# Side-chain requirements for a minibinder against a Clostridium DUF2508 protein

A lone phenylalanine, set where a helix gives way to a short loop, marked the binding site on the target, a DUF2508 domain-containing protein from Clostridium. The starting design, a 92-residue minibinder, laid two helices along this site. All structures and effects on binding were computed from a model's assessment of the interface, and none was measured.

Target sequence: MILKDHINLLVGSKAEKIKMNECKEKLMEAINATLKEIECTRNLFDSVSEPELIENAIYSEEALMAKYAYLLKQAKKMELKYDDVI

Starting design: DSGLSVDELFRKFLEIMVKQLLRLLAAARAAAESSDDDDDDDDDEAETVLYKAELYAEQFRRAFGKLLDVFSEDEIERYVEEILEEQEEEED

Computed backbone of the complex, before any changes:
Amino acid sequence: MILKDHINLLVGSKAEKIKMNECKEKLMEAINATLKEIECTRNLFDSVSEPELIENAIYSEEALMAKYAYLLKQAKKMELKYDDVI
Amino acid sequence: DSGLSVDELFRKFLEIMVKQLLRLLAAARAAAESSDDDDDDDDDEAETVLYKAELYAEQFRRAFGKLLDVFSEDEIERYVEEILEEQEEEED
Repeated sequence: MILKDHINLLVGSKAEKIKMNECKEKLMEAINATLKEIECTRNLFDSVSEPELIENAIYSEEALMAKYAYLLKQAKKMELKYDDVI
Repeated sequence: DSGLSVDELFRKFLEIMVKQLLRLLAAARAAAESSDDDDDDDDDEAETVLYKAELYAEQFRRAFGKLLDVFSEDEIERYVEEILEEQEEEED
């Protein structure tokens, strides 16, 4: 009776951890994709010499950096929420 | 990849930024030394490199402001120092 209760609690907690891990993995994939976009923008920045194109590359990278910072913040929040579920 | 933590992804981001800044500053220093020879043909390229370095340095400063909500200033400084120490070890 008490053992069955512990098993049911552990199964429920494990299912929640699996769902949180799937969401975290998708968020980490988005973070890595954004980092690759930043690297592409840097390659453009390296290859251009016209002032307007240099500015285009820099402002495009800055938008991606803001997205990257937002996604990191969300991932940090998920880590804290994961600990609360334990 | 799937094992990277948020801290490791942040460190990787900082590493890319710091290495790019150091590369542009080295290029700007080299361009300034060429200008001392009074070579007019090289001045346009030197101005372009300096402009890129200035824009990237300003962006770097603004990016730090965006990341302070995620990491403390002490954490960011620690990662930057580790990256710079790794750069020195590669030279040895």

Each variant was made from the best design so far, the incumbent, and compared with it.

## 1. Arginine 23 to asparagine

Arg23, in the binder's first helix, formed a salt bridge with target Asp46. Its substitution with asparagine appeared inconsequential for predicted binding, and the incumbent stayed. The shorter, neutral side chain made no steady target contact, suggesting that the bridge was dispensable.

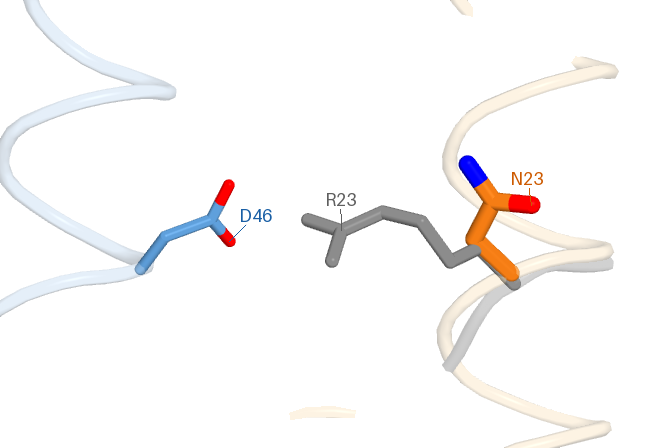
Arginine 23 to asparagine beside target Asp46, with the old side chain gray, the new one orange and the target's residues blue. Here and below, any dashes link polar atoms that lie close in one sampled model; some don't hold up in repeat predictions, and the text doesn't count them.

## 2. Phenylalanine 13 to tyrosine and tyrosine 56 to alanine

Phe13, in the first helix, lay against target Ile38, Met65 and Tyr68, while Tyr56, in the second, grazed target Ile58 and Glu61. The model indicated an interface of similar strength, and neither substitution was kept. Tyr13 retained the same partners, Ala56 only brushed target Arg42, and binder Gln59 gained a hydrogen bond to that arginine. Conserving the aromatic ring probably preserved the packing at position 13.

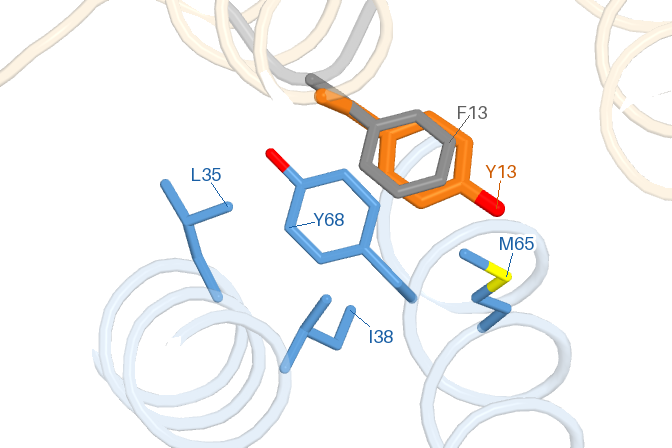
Phenylalanine 13 to tyrosine among target Leu35, Ile38, Met65 and Tyr68.

## 3. Leucine 9 to glutamine and glutamine 59 to glutamate

Binder Leu9 touched target Met28 and Ile31, with a backbone hydrogen bond to Tyr68. Binder Gln59 met target Ile58, Glu61 and Met65 and hydrogen-bonded to the Ile58 backbone. Given both substitutions, the variant was expected to equal the incumbent, which remained.

Gln9 lost the Met28 contact, and Glu59 gave up the hydrogen bond and sat near the like charges of target Glu61 and Glu62. New contacts with target Lys76, including a salt bridge from binder Asp7, may have compensated.

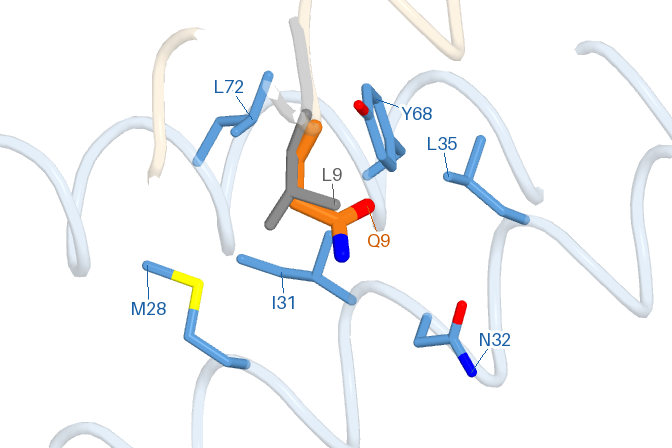
Leucine 9 to glutamine with target Met28, Ile31, Asn32, Leu35, Tyr68 and Leu72.

## 4. Serine 5 to leucine and lysine 52 to glutamate

Ser5, early in the first helix, scarcely reached target Met28. Lys52, in the second, rested on target Phe45 and Ile54 and hydrogen-bonded to the backbone of Phe45, Asp46 and Val48. The prediction read as a probable loss in affinity, and the pair was discarded.

The variant could not be placed confidently on the target. Glutamate cannot donate hydrogen bonds to backbone carbonyls as lysine does, which offered a plausible cause, although Leu5 may also have contributed.

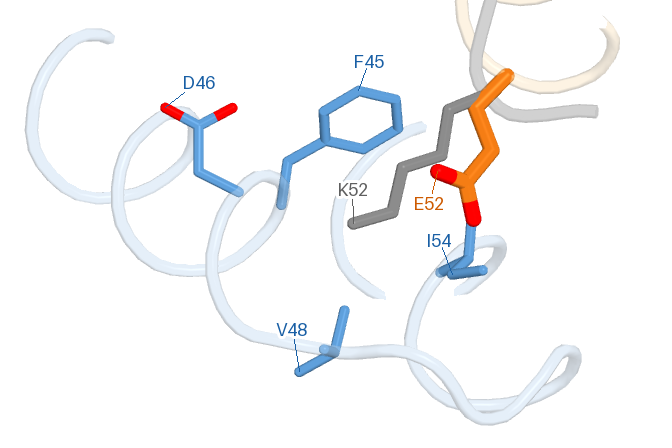
Lysine 52 to glutamate near target Phe45, Asp46, Val48 and Ile54, with the variant laid onto the earlier design's pose.

## 5. Glutamine 59 to histidine and leucine 67 to phenylalanine

Along the second helix, Gln59 contacted target Ile58, Glu61 and Met65, and Leu67 touched target Ala69. For predicted binding, the substitutions were beneficial, and this variant became the incumbent.

His59 lacked the hydrogen bond to Ile58 but extended its packing to target Glu62, while Phe67 spread across target Tyr68, Ala69 and Leu72. Elsewhere, binder Tyr56 settled against target Phe45, and binder Asp69 lost its salt bridge to target Lys73. The rings probably covered more surface, but neither could be credited alone.

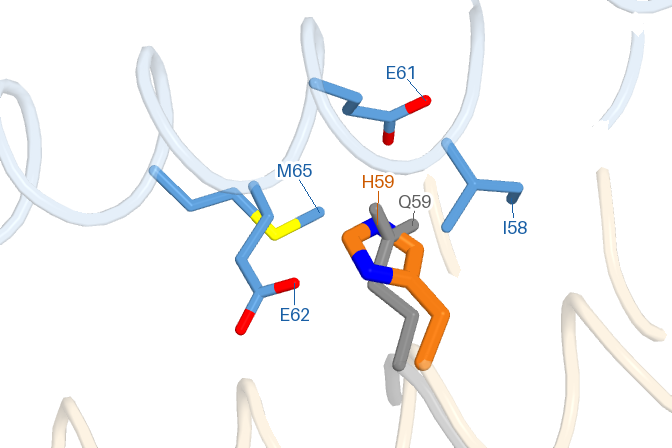
Glutamine 59 to histidine against target Ile58, Glu61, Glu62 and Met65.

## 6. Valine 70 to threonine and phenylalanine 71 to tryptophan

Val70, ending the second helix, touched target Leu72 and Lys73 and made a backbone hydrogen bond to Lys76. Phe71, in the following loop, skimmed target Leu72 and Lys76. The pair appeared to make no difference to modelled binding and was not retained. Thr70 met only Lys76, while Trp71 lay against Leu72 and Lys76, so packing may simply have shifted between neighbours.

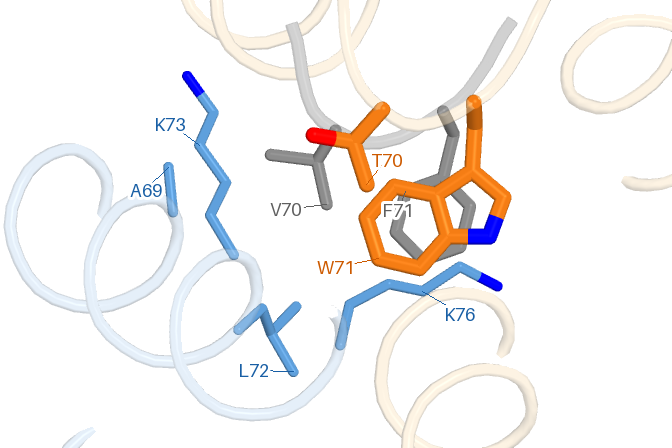
Valine 70 to threonine and phenylalanine 71 to tryptophan with target Ala69, Leu72, Lys73 and Lys76.

## 7. Threonine 48 to isoleucine

Thr48, in the second helix, rested on Ser49 of the target loop. According to the model, isoleucine left the interface intact, and the incumbent stood. Ile48 touched the same serine, a small polar partner that presumably offered little reward for added hydrophobicity.

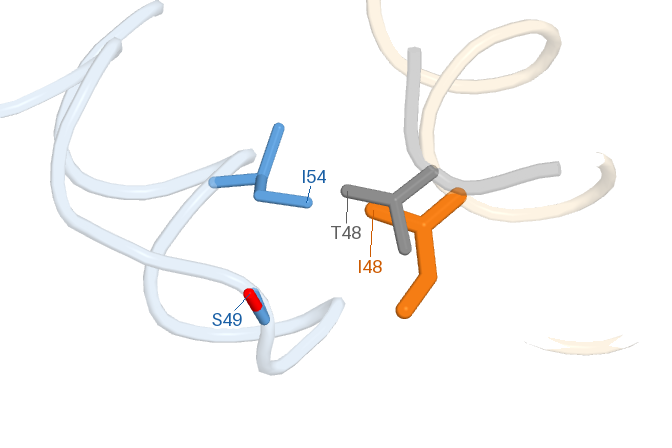
Threonine 48 to isoleucine near target Ser49 and Ile54.

## 8. Glutamine 20 to glutamate and phenylalanine 71 to glutamate

Gln20, in the first helix, lay against target Arg42 and hydrogen-bonded to Asp46, while binder Phe71 grazed target Leu72 and Lys76. With both glutamates, the variant was expected to match the incumbent and was set aside.

Glu20 brought a like charge close to Asp46, and Glu71 hardly reached Lys76. The restored salt bridge between binder Asp69 and target Lys73 may have helped offset the repulsion.

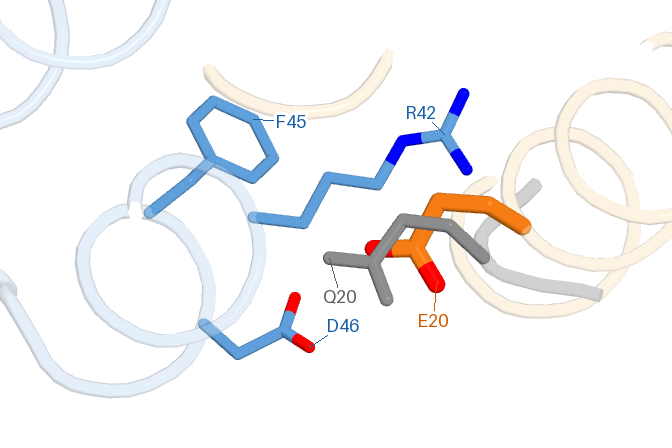
Glutamine 20 to glutamate beside target Arg42, Phe45 and Asp46.

## 9. Histidine 59 to lysine and aspartate 69 to tyrosine

Binder His59 covered target Ile58, Glu61, Glu62 and Met65, whereas binder Asp69 only brushed target Lys73. The computed result was a probable loss in affinity, so the incumbent remained.

Lys59 formed a salt bridge with Glu61, but Tyr69 found no steady partner and binder Lys66 stopped packing against target Glu62. The cost may have come from losing the ring, the acid near Lys73, or both.

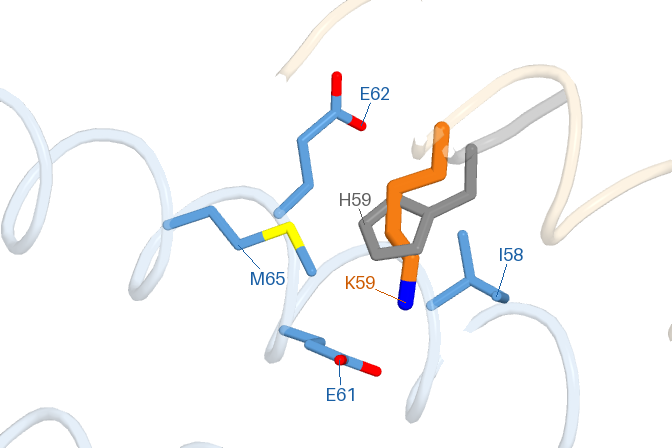
Histidine 59 to lysine with target Ile58, Glu61, Glu62 and Met65.

## 10. Valine 6 to tyrosine

Val6, in the first helix, nestled among target Leu72, Ala75, Lys76 and Glu79, with a backbone hydrogen bond to Glu79. For predicted binding, tyrosine was neutral and was not adopted. Tyr6 lost Leu72 and the hydrogen bond but kept the other packing, suggesting room for bulk without any benefit from it.

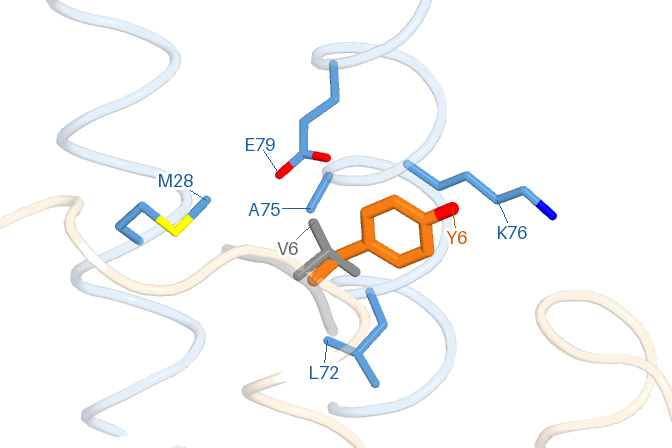
Valine 6 to tyrosine among target Met28, Leu72, Ala75, Lys76 and Glu79.

## 11. Glutamine 20 to glutamate and phenylalanine 71 to proline

Binder Gln20 engaged target Arg42 and Asp46, and binder Phe71 lightly touched target Leu72 and Lys76. These substitutions appeared detrimental to modelled binding and were dropped.

Glu20 again sat near Asp46, and binder Phe13 lost its packing with target Leu35 and Ile38. Because variant 8 differed only in carrying glutamate at position 71, proline was implicated, perhaps through a constrained loop that added to the cost of charge repulsion.

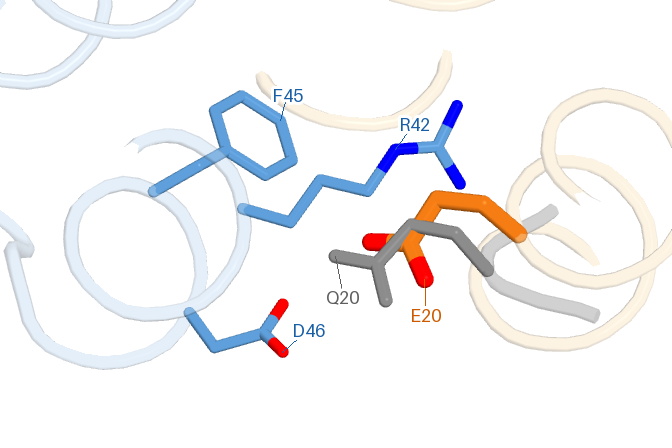
Glutamine 20 to glutamate with target Arg42, Phe45 and Asp46.

## 12. Valine 6 to alanine and arginine 23 to glutamate

Binder Val6 contacted target Leu72, Ala75, Lys76 and Glu79, while Arg23 had no steady partner in this incumbent. The model indicated a weakened interface, and the pair was rejected.

Ala6 kept the backbone hydrogen bond but packed only against Ala75 and Lys76, and Glu23 made no steady contact. Reduced packing was a plausible cause, though an effect of the charge reversal could not be excluded.

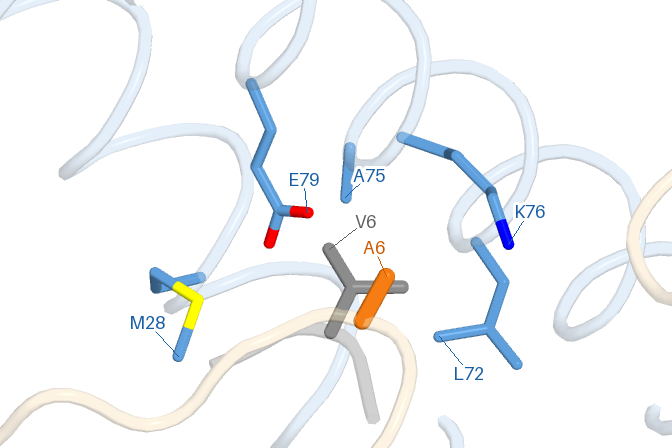
Valine 6 to alanine among target Met28, Leu72, Ala75, Lys76 and Glu79.

## 13. Aspartate 1 to serine and leucine 9 to glycine

The binder's terminal Asp1 made no lasting contact, while Leu9 met target Met28 and Ile31 and bonded through its backbone to Tyr68. Given these substitutions, the variant was expected to surpass the incumbent, and it took its place.

Ser1 remained free, and Gly9 barely reached Tyr68. Binder Asp69 regained its salt bridge with target Lys73, but binder Ile16 lost target Leu35 and Glu39. The contacts did not explain the gain.

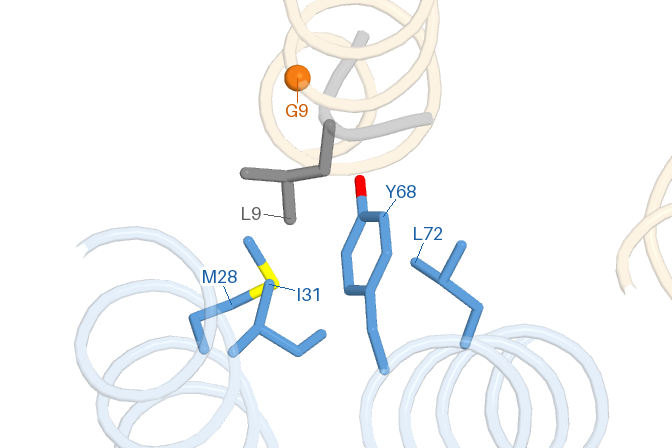
Leucine 9 to glycine near target Met28, Ile31, Tyr68 and Leu72.

## 14. Tyrosine 51 to isoleucine

Tyr51, in the second helix, lay on target Pro51 and Ile54 and hydrogen-bonded to Glu55. The prediction suggested no real difference in affinity, and tyrosine stayed. Ile51 lost the bond and only grazed Pro51 and Ile54, implying that these contacts contributed little or that new packing of binder Val6 against target Leu72 compensated.

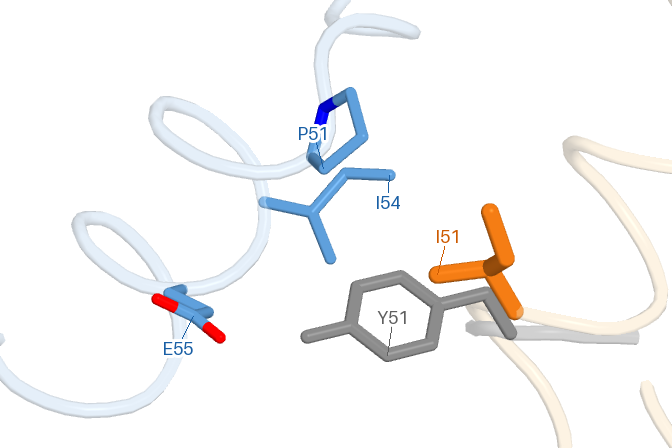
Tyrosine 51 to isoleucine beside target Pro51, Ile54 and Glu55.

## 15. Lysine 52 to phenylalanine

Binder Lys52 packed against target Phe45 and Ile54 and hydrogen-bonded to the backbone of Phe45, Asp46 and Val48. For predicted binding, phenylalanine was severely detrimental and was discarded.

Phe52 lay instead on target Pro51, Ile54, Glu55 and Ile58, and binder Gln20 lost its hydrogen bond to target Asp46. The lysine's ammonium group probably capped the carbonyls exposed at the end of the target helix, which a nonpolar ring cannot do. This reading also fitted the loss in variant 4.

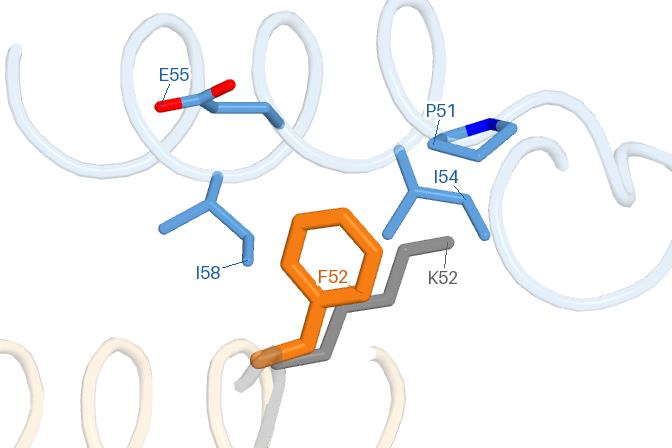
Lysine 52 to phenylalanine with target Pro51, Ile54, Glu55 and Ile58, the old binder laid onto the new pose.

## 16. Glycine 3 to serine

Gly3, in the binder's opening loop, had no steady target contact. Serine appeared inconsequential for computed binding and was not kept. It too found no partner, as would be expected of a position outside the interface.

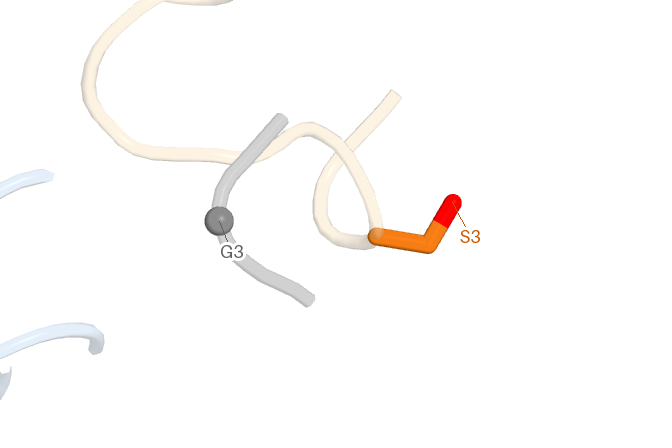
Glycine 3 to serine, with the old binder laid onto the new pose and no target residue close enough to draw.

## 17. Serine 5 to valine

Binder Ser5 made only glancing contact with target Met28. The model indicated that valine greatly strengthened the interface, and this variant became the incumbent.

Val5 packed among target Met28, Leu80, Lys81 and Tyr82 and formed a backbone-to-backbone hydrogen bond with Leu80. Binder Leu4 also reached target Glu79 and Lys81. A compact hydrophobic side chain probably helped secure the target's C-terminal segment. Leucine had been tried here only alongside the loss of Lys52, so its own merit remained unknown.

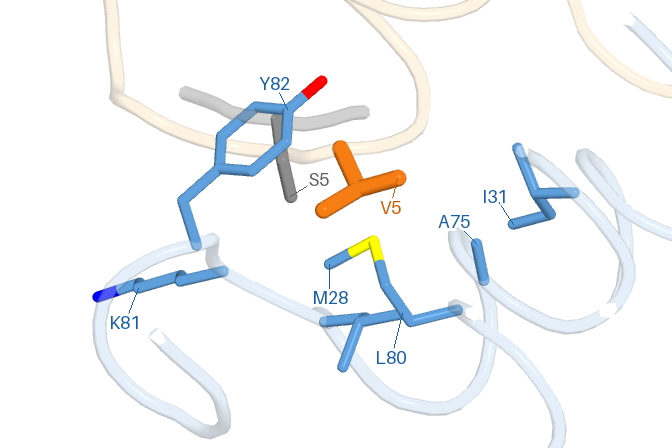
Serine 5 to valine among target Met28, Ile31, Ala75, Leu80, Lys81 and Tyr82.

## 18. Glutamine 20 to leucine

Binder Gln20 rested on target Arg42 and hydrogen-bonded to Asp46. The prediction pointed to a probable loss in affinity, and glutamine was retained. Leu20 scarcely touched either residue, and binder Lys12 and Ile16 lost their packing with target Leu35. This charged patch seemed to suit a polar side chain better.

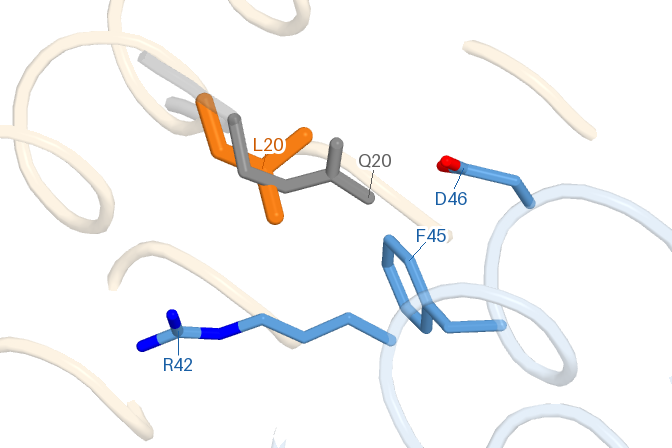
Glutamine 20 to leucine beside target Arg42, Phe45 and Asp46.

## The resulting design and the target's preferences

Variant 17 was the best overall, with a confidently modelled interface and predicted binding far better than at the start. It carried aspartate 1 to serine, serine 5 to valine, leucine 9 to glycine, glutamine 59 to histidine and leucine 67 to phenylalanine.

Final design: SSGLVVDEGFRKFLEIMVKQLLRLLAAARAAAESSDDDDDDDDDEAETVLYKAELYAEHFRRAFGKFLDVFSEDEIERYVEEILEEQEEEED

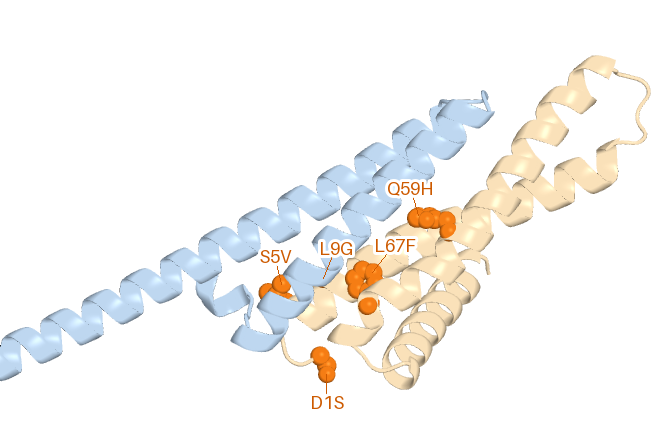
The whole final complex, with the target pale blue, the binder pale orange and side chains that differ from the start as orange spheres.

The predictions most clearly favored an anchor at each end of the site: lysine at binder position 52 to bond with the target backbone around Phe45, and a compact hydrophobic residue, valine, at position 5 to engage target Met28 and Leu80 through Tyr82. Between them, they favored a neutral hydrogen-bonding side chain at position 20, facing target Asp46, and the paired rings of His59 and Phe67. Binder position 13 held an aromatic ring against target Ile38, Met65 and Tyr68, though removing the ring was never tested. Binder Ser1 and Gly9 were favored together, for unclear reasons.

Binder positions 3, 48 and 51 tolerated the substitutions tried, as position 23 did asparagine and position 6 did tyrosine. The predictions argued against replacing Lys52 or making position 20 hydrophobic. They also disfavored Glu20 with Pro71, Ala6 with Glu23, and Lys59 with Tyr69, the last despite its new salt bridge.